A glutamate in the middle of a helical patch gives this site its character: it is an exposed acid with a leucine close by on one side and further glutamates within reach. A binder here has to satisfy negative charge and cover greasy surface at the same time. The target is an ester cyclase from Actinomycetota, and the binder is a nanobody. Both the structures and the binding outcomes described here come from a model's predictions, not from any experiment.

Target, ester cyclase (possibly one domain of it): MLRGYLACGDAGTLDDLGTWLHDDVVVHPSGGGPPYSGVPEAALTWAEAHEGLGSLRHEVHDVVAQRLPDGDDRVVARVRVSGTHDGAFLGLDPTGRPLAVDQGLFARVSQGRITELWEITDTGQALQQLGVVGVDQPLTPGPRPAGQPEPSEPVESPAATPTEPPDL
Binder, starting nanobody and first parent sequence: QVQLVEYGGGSVQAGGYLRLSCVASGSVSRIRFRGWYRQAPGKERELVASIVIGDFIWYADSVKGRFTISRDNAKNTVYLQMNSLKPEDTAVYYCAARYSHLDPKDYWGQGTQVTVSS

In silico complex, binder last:
């Protein structure tokens, strides 16, 4: 079920999304955005992902399924999402960097179609790989512009509160 | 930001055809979703056809095989070819546009009446 849905989205054969998604599917996107519903909205999300990430791929690893008391199924998957940041994505102009992050998918399935889907994506890992988040310890050295400040500079100083500048 | 204008509505006999067009102007380059909705008297507005960036096309079951959505990017225009029209297709047809799935605002045309008599 989830494997077929993700293969459909990765292939860009979005005309077939209705095979995997209920017409009234509700999707809870990662990153705190509002839920959205319907096959056209899901297709828009996939199309935007393909616009931002070249060679987009979802690699399914662990799948757990449970029959629910009402006869629906809960399907959970651990997924590896990969691609190249060659378009606008996460509000960022393209960096050209590779991306590979972990995702948890939690689906409710009724009558062979997904009726509700939660996406939990490690967005912090994505931002680090794209060079947006700098940390004291290197996670992955990337092609960074010259002059990036060392993380040792204090940004938590009390001067971040609304106080007068010292040279007023 | 975006203005949408529908053209091509009218009255037709059952089994006939109409072609609607929706011309977009303003900040059109960021549009990711274009769709046709309809609203019959006493009913909720429903999406009947859409085209998404990357040329993904979707149709409601009630119109599959009879309606065709298409676009002309040079004219910023989206079309709805409606064939084999039925009395139940009678509605006000609206075109809509959206920048992103995360944008809470849809842009709408004023609507065009389509009437299919038996």
């Amino acid at each position: 079920m989830l494997r077929g849905y993700l293969a459909c989205g990765d292939a860009g054969t979005l005309d077939d999304l209705g095979t995997w998604l209920h017409d009234d599917v509700v999707v809870h996107p990662s990153g705190g955005g509002p839920p959205y519903s319907g096959v056209p909205e899901a297709a828009l999300t996939w199309a935007e992902a393909h616009e931002g990430l070249g060679s987009l791929r979802h690699e399914v690893h662990d799948v757990v399924a449970q029959r629910l008391p009402d006869g629906d199924d809960r399907v959970v998957a651990r997924v590896r999402v990969s691609g190249t940041h060659d378009g606008a994505f996460l509000g960022l102009d393209p960096t050209g960097r590779p991306l590979a992050v972990d995702q948890g998918l939690f689906a409710r399935v009724s009558q062979g179609r997904i009726t509700e889907l939660w996406e939990i994506t490690d967005t912090g890992q994505a931002l680090q790989q794209l060079g947006v988040v700098g940390v004291d310890q290197p996670l992955t050295p990337g092609p960074r512009p010259a002059g990036q400040p060392e993380p040792s500079e204090p940004v938590e100083s009390p001067a971040a509160t609304p106080t007068e500048p010292p040279d007023l | 930001q975006v203005q949408l204008v529908e053209y091509g509505g009218g009255s037709v006999q059952a089994g006939g055809y109409l072609r609607l067009s929706c011309v977009a102007s303003g900040s059109v380059s960021r549009i990711r979703f274009r769709g046709w909705y309809r609203q019959a008297p006493g009913k909720e507005r429903e999406l009947v056809a859409s085209i998404v960036i990357g040329d993904f096309i979707w149709y409601a079951d009630s119109v599959k095989g009879r309606f065709t959505i298409s676009r002309d990017n040079a004219k910023n225009t989206v079309y709805l070819q409606m064939n084999s029209l039925k009395p139940e297709d009678t509605a006000v047809y609206y075109c809509a546009a959206r920048y992103s799935h995360l944008d809470p605002k849809d842009y709408w045309g004023q609507g065009t009446q389509v009437t299919v008599s038996s």

Residues are numbered sequentially along each chain, not by an antibody scheme. The central acid is the target's Glu48, with Leu44 nearby and Glu41 and Glu51 also in reach. Pro40, Val39 and Leu14 add nonpolar surface. In the starting model, the binder's Arg32 and Arg98 form salt bridges with Glu51 and Glu41, Ser100 and His101 hydrogen-bond to Glu48, and Phe33, Val52, Ile53, Phe56 and Trp58 cover the nonpolar parts.

The first mutant carries p.Phe33Ala, in CDR1. It ranks about level with the parent sequence, which therefore stays in place. Phe33 lies against the target's Leu44, while Ala33 only grazes it. The binder's Ser50 now touches Pro40, which may offset part of the loss. The large aromatic ring seems dispensable here, at least in the model.

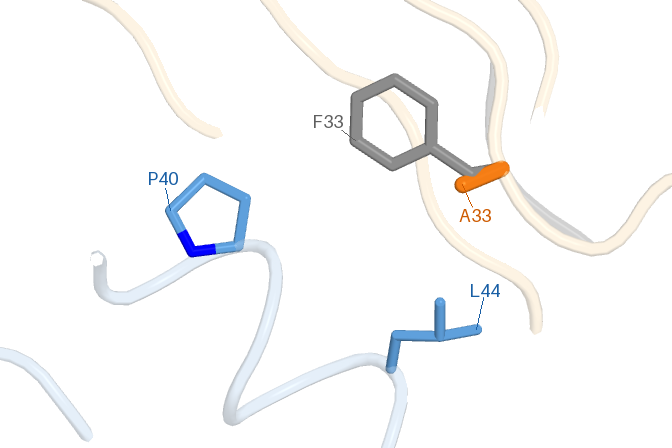
Close-up of p.Phe33Ala near the target's Pro40 and Leu44, with the old side chain in gray, the new one in orange and target residues in blue. Only one of the repeated predictions is pictured each time, with dashes for its possible hydrogen bonds; the discussion ignores those that don't recur across predictions.

Next comes p.Arg98Tyr, in CDR3. This mutant is less likely to bind, by the model, and the parent sequence is kept. Arg98 makes a salt bridge with the target's Glu41. For Tyr98 the model finds no placement it can trust, so there are no new contacts to read. A plausible reason is charge: tyrosine is neutral and cannot replace arginine's ionic partnership with an acid.

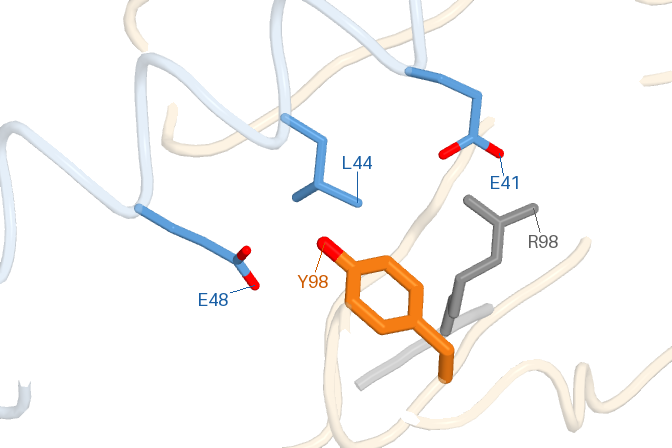
Close-up of p.Arg98Tyr, laid onto the parent sequence's pose, near the target's Glu41, Leu44 and Glu48.

The third mutant has p.Arg32Asn, in CDR1. It ranks higher than the parent sequence and replaces it. Arg32 had a salt bridge with the target's Glu51; Asn32 gives that up and instead hydrogen-bonds to Glu48 and rests against it. Ser100 loses its own hydrogen bond to Glu48 in the process. The short, neutral amide probably suits the central glutamate better than a long charged chain reaching past it.

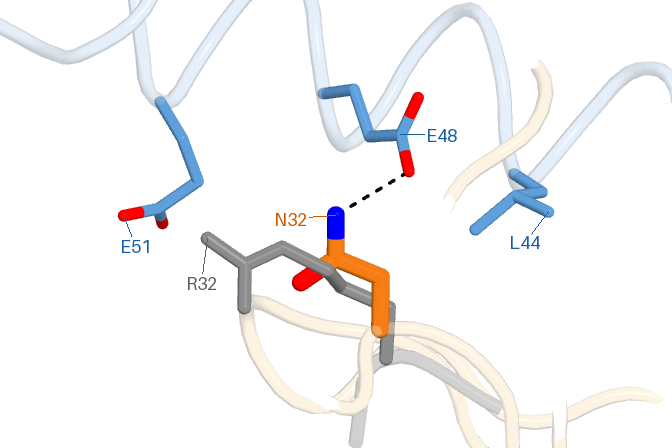
Close-up of p.Arg32Asn near the target's Leu44, Glu48 and Glu51.

Two mutations then arrive together: p.Asn32Lys in CDR1 and p.His101Phe in CDR3. The double mutant falls far below the parent sequence in the predicted ranking, and the parent remains. Asn32 hydrogen-bonds to Glu48. His101 does more, lying against Leu44, Thr45 and Glu48 while hydrogen-bonding to Glu48 through both its backbone and its side chain. Neither replacement has a dependable modelled position. Phenylalanine's side chain cannot hydrogen-bond, which may contribute, but the pair cannot be separated.

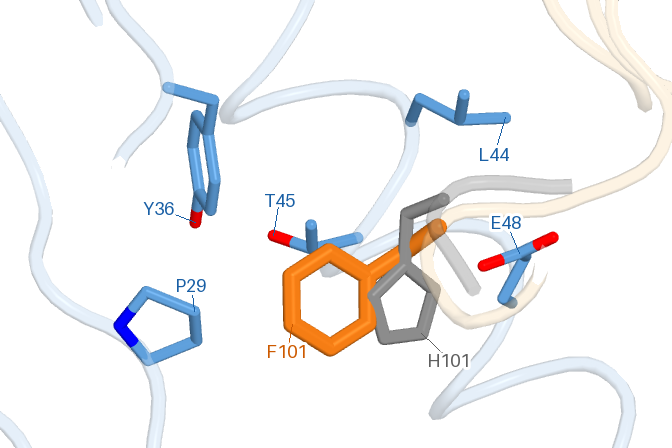
Close-up of p.His101Phe near the target's Pro29, Tyr36, Leu44, Thr45 and Glu48.

Another pair follows, both in CDR3: p.Arg98Lys and p.Asp106Ile. This mutant is more likely to bind, by the model, and becomes the parent sequence. Lys98 keeps the salt bridge with the target's Glu41, as expected when one positive charge replaces another. Position 106 has no steady contact with the target before or after. Ser100 regains its hydrogen bond to Glu48. Which of the two mutations matters more is unknown.

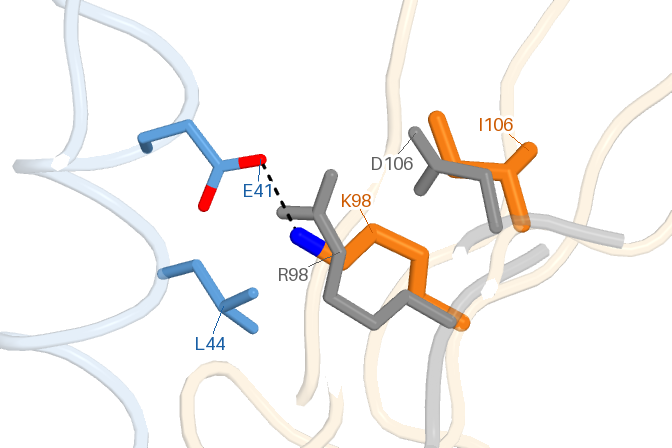
Close-up of p.Arg98Lys and p.Asp106Ile near the target's Glu41 and Leu44.

With the new parent, p.Asn32Arg puts arginine back at position 32 in CDR1. The mutant ranks lower, so Asn32 is retained. Arg32 recovers the salt bridge with Glu51 and still lies against Glu48, but the hydrogen bond to Glu48 is gone. This matches the earlier exchange in the opposite direction: by prediction, the added charge pair does not make up for the lost hydrogen bond.

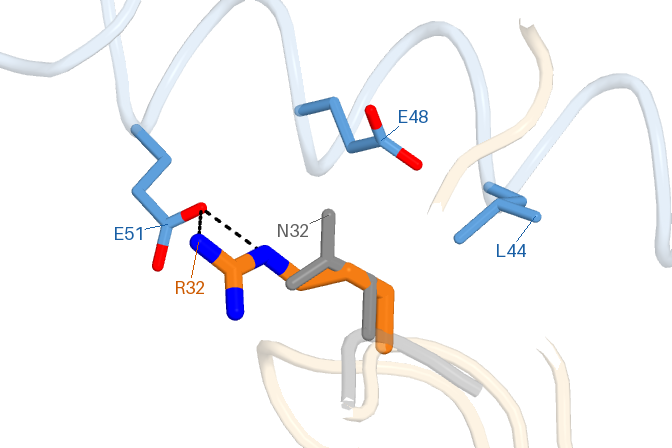
Close-up of p.Asn32Arg near the target's Leu44, Glu48 and Glu51.

The same p.Asn32Arg is then combined with p.Arg34Tyr, also in CDR1. Again the mutant is predicted less likely to bind than the parent sequence, which does not change. Arg32 behaves as before, trading the hydrogen bond to Glu48 for a salt bridge with Glu51. Position 34 has no steady target contact with either residue. His101 no longer rests against Glu48. The arginine at position 32 is a likely burden, given its result alone, while the effect of Tyr34 stays unresolved.

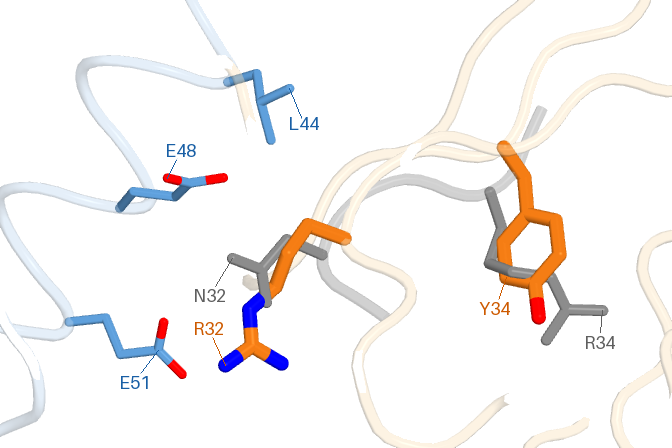
Close-up of p.Asn32Arg and p.Arg34Tyr near the target's Leu44, Glu48 and Glu51.

In CDR3, p.Ser100Tyr exchanges a small hydroxyl side chain for a large aromatic one that also has a hydroxyl. The mutant ranks lower, and the parent sequence holds. Ser100 hydrogen-bonds to Glu48; Tyr100 instead sits against the target's Ala88, Phe89, Leu90 and Gly91, in a different overall binding pose. Size is the probable problem, since the bulky ring may not fit where serine does.

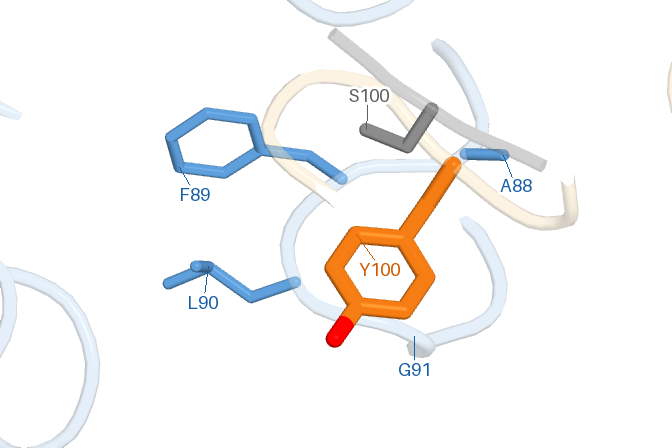
Close-up of p.Ser100Tyr in its own pose, with the old binder laid onto it, near the target's Ala88, Phe89, Leu90 and Gly91.

Two CDR2 mutations come next: p.Ser50Arg and p.Phe56Tyr. Together they drop the mutant far down the predicted ranking, and neither is carried forward. Ser50 makes only slight contact with the target's Pro40, and Phe56 covers Leu14. The model gives no trustworthy position for Arg50 or Tyr56. Both changes bring polarity to a largely nonpolar area, which could be unfavorable, but the result cannot be assigned to one of them.

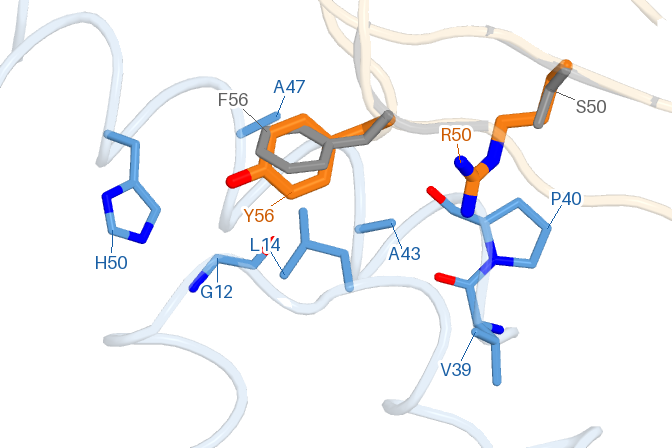
Close-up of p.Phe56Tyr and p.Ser50Arg, laid onto the parent sequence's pose, near the target's Gly12, Leu14, Val39, Pro40, Ala43, Ala47 and His50.

A triple mutant combines p.Phe33Leu and p.Arg34Tyr in CDR1 with p.Tyr99Phe in CDR3. It ranks higher and is the new parent sequence. Phe33 touched only Leu44, whereas Leu33 reaches Pro40, Glu41 and Leu44. Tyr34 has no steady contact, and Phe99 just brushes Leu44 and Glu48. Nearby, Ser50 and Val52 gain contact with Pro40; Asn32 shifts its packing from Glu48 to Leu44, and Ile53 loses contact with Glu51. Leucine's compact, greasy side chain may suit this nonpolar corner, though the three mutations share the credit.

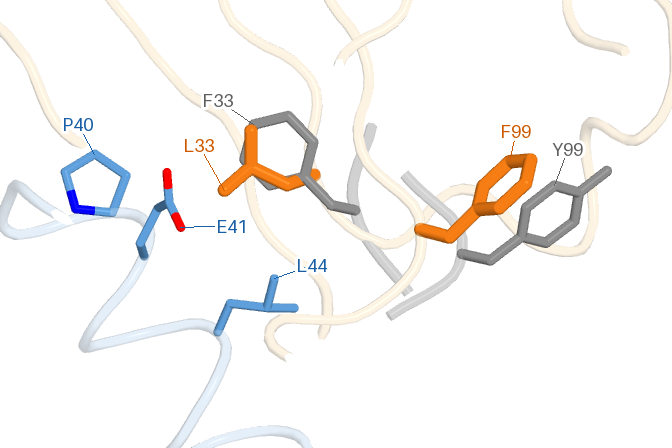
Close-up of p.Phe33Leu and p.Tyr99Phe near the target's Pro40, Glu41 and Leu44.

Three more mutations are made at once: p.Leu33Val in CDR1, p.Phe56Arg in CDR2 and p.Pro104Arg in CDR3. The mutant is far less likely to bind, by the model, and the parent sequence stands. Before the change, Leu33 contacts Pro40, Glu41 and Leu44; Phe56 covers Leu14, Asp15, Val39 and Ala43; Pro104 rests on Pro34. None of the replacements is placed with confidence. Putting a charged arginine where Phe56 meets mostly nonpolar surface is a reasonable suspect, but no single mutation is isolated.

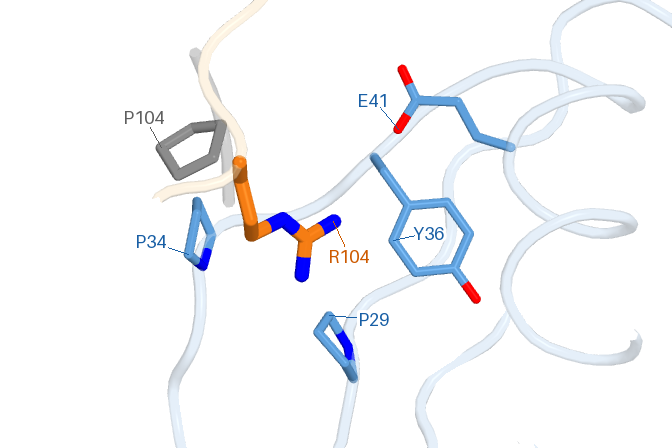
Close-up of p.Pro104Arg, laid onto the parent sequence's pose, near the target's Pro29, Pro34, Tyr36 and Glu41.

In CDR3, p.Phe99Gly removes an entire aromatic side chain. The mutant ranks higher than the parent sequence and takes its place. Phe99 made only marginal contact with Leu44 and Glu48, and Gly99 does the same, so the direct contacts do not explain the gain. Elsewhere, the binder's Arg30 forms a salt bridge with Glu51, and Phe56 adds contact with Pro40. Losing the bulk may let the neighbors settle better, but that is only an inference.

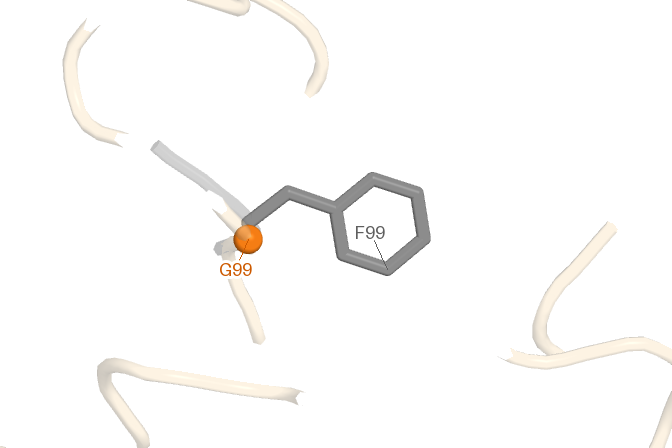
Close-up of p.Phe99Gly, with no target residue close enough to be drawn.

Position 100 in CDR3 is changed again, this time by p.Ser100Val. The mutant plunges in the predicted ranking, leaving the parent sequence as it was. Val100 only skims Glu48 and makes no hydrogen bond to it. His101 also loses its hydrogen bond to Glu48 and moves against Tyr36, while Arg30's salt bridge and Phe56's contact with Pro40 disappear. Valine is close to serine in size but has no hydroxyl, which points to the polar group as the missing piece.

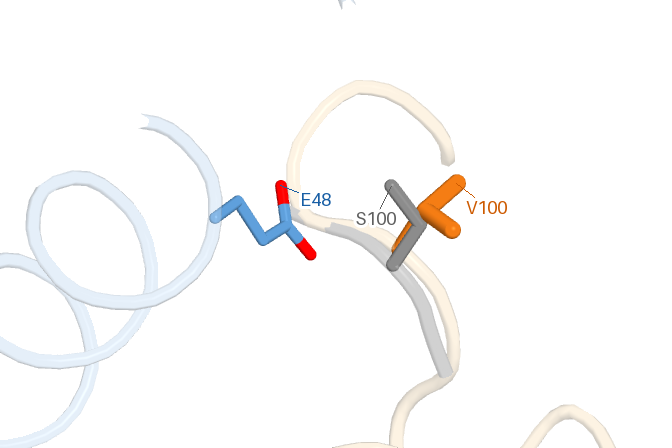
Close-up of p.Ser100Val near the target's Glu48.

In CDR1, p.Arg30His swaps one basic residue for a shorter, more weakly basic one. The mutant is less likely to bind, by the model, and Arg30 stays. The salt bridge with the target's Glu51 is lost, and His30 has no steady target contact. Ile53 also loses Leu44, and Phe56 loses Pro40. Histidine's shorter reach and often neutral state probably make it a poor stand-in for arginine.

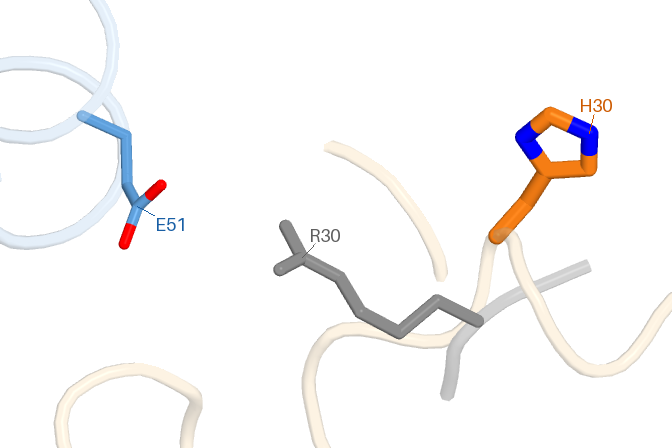
Close-up of p.Arg30His near the target's Glu51.

The mutation p.Ile53Arg places a positive charge in CDR2. This mutant ranks lower, and the parent sequence is unchanged. Ile53 covers Leu44 and Ala47. Arg53 keeps Ala47 and gains salt bridges with Glu48 and Glu51, but Leu44 is given up, Arg30 loses its salt bridge with Glu51, and Asn32 loses its hydrogen bond to Glu48. The new charge probably competes for acids that already have partners.

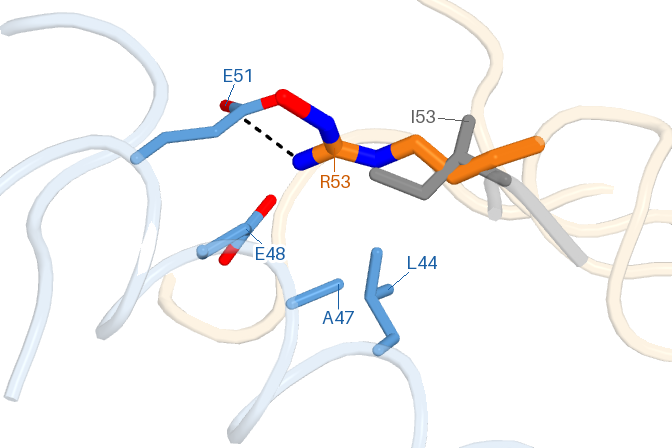
Close-up of p.Ile53Arg near the target's Leu44, Ala47, Glu48 and Glu51.

The best design overall is thus the parent sequence that came from p.Phe99Gly. It ranks far above the starting nanobody by prediction, and its modelled interface is confident. It differs from the start by Asn32, Leu33, Tyr34, Lys98, Gly99 and Ile106.

Final nanobody: QVQLVEYGGGSVQAGGYLRLSCVASGSVSRINLYGWYRQAPGKERELVASIVIGDFIWYADSVKGRFTISRDNAKNTVYLQMNSLKPEDTAVYYCAAKGSHLDPKIYWGQGTQVTVSS

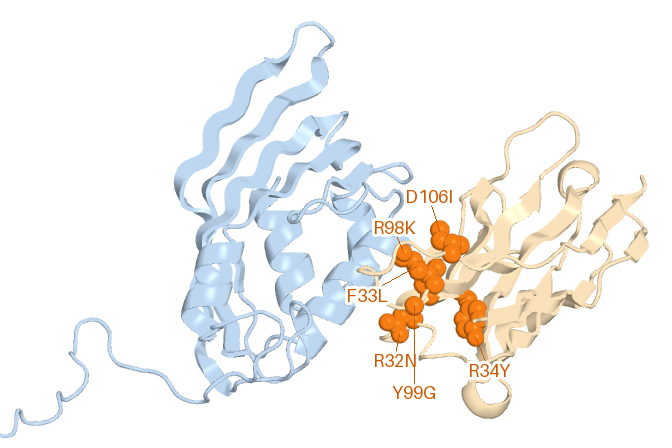
The whole final complex, with the target in pale blue, the binder in pale orange and the side chains that differ from the start shown as orange spheres.

What does this target want from a binder? Around Glu48, the predictions favor small, neutral hydrogen-bonding side chains: asparagine at position 32 and serine at 100. Arginine at 32 ranks lower both times it returns, and at 100 both a bulky tyrosine and a valine without a hydroxyl do worse. His101 also serves Glu48, though its replacement was tested only alongside another mutation.

Positive charge belongs at the edges. Arginine at 30 suits Glu51, and a basic residue at 98 suits Glu41; lysine there is acceptable, though it arrived with a second mutation. Adding arginine at 53 is not favored, even though it finds acids to pair with.

The nonpolar surface calls for greasy side chains: isoleucine at 53 over Leu44 and Ala47, and probably phenylalanine at 56 over Leu14, Val39, Pro40 and Ala43, where both replacements failed only in combinations. Position 33 tolerates alanine, and leucine appears in a favorable combination. At 99, glycine is preferred to phenylalanine. One feature remains untested: the binder's Asp61 sits near the target's Asp23, and two like charges that close are generally best avoided.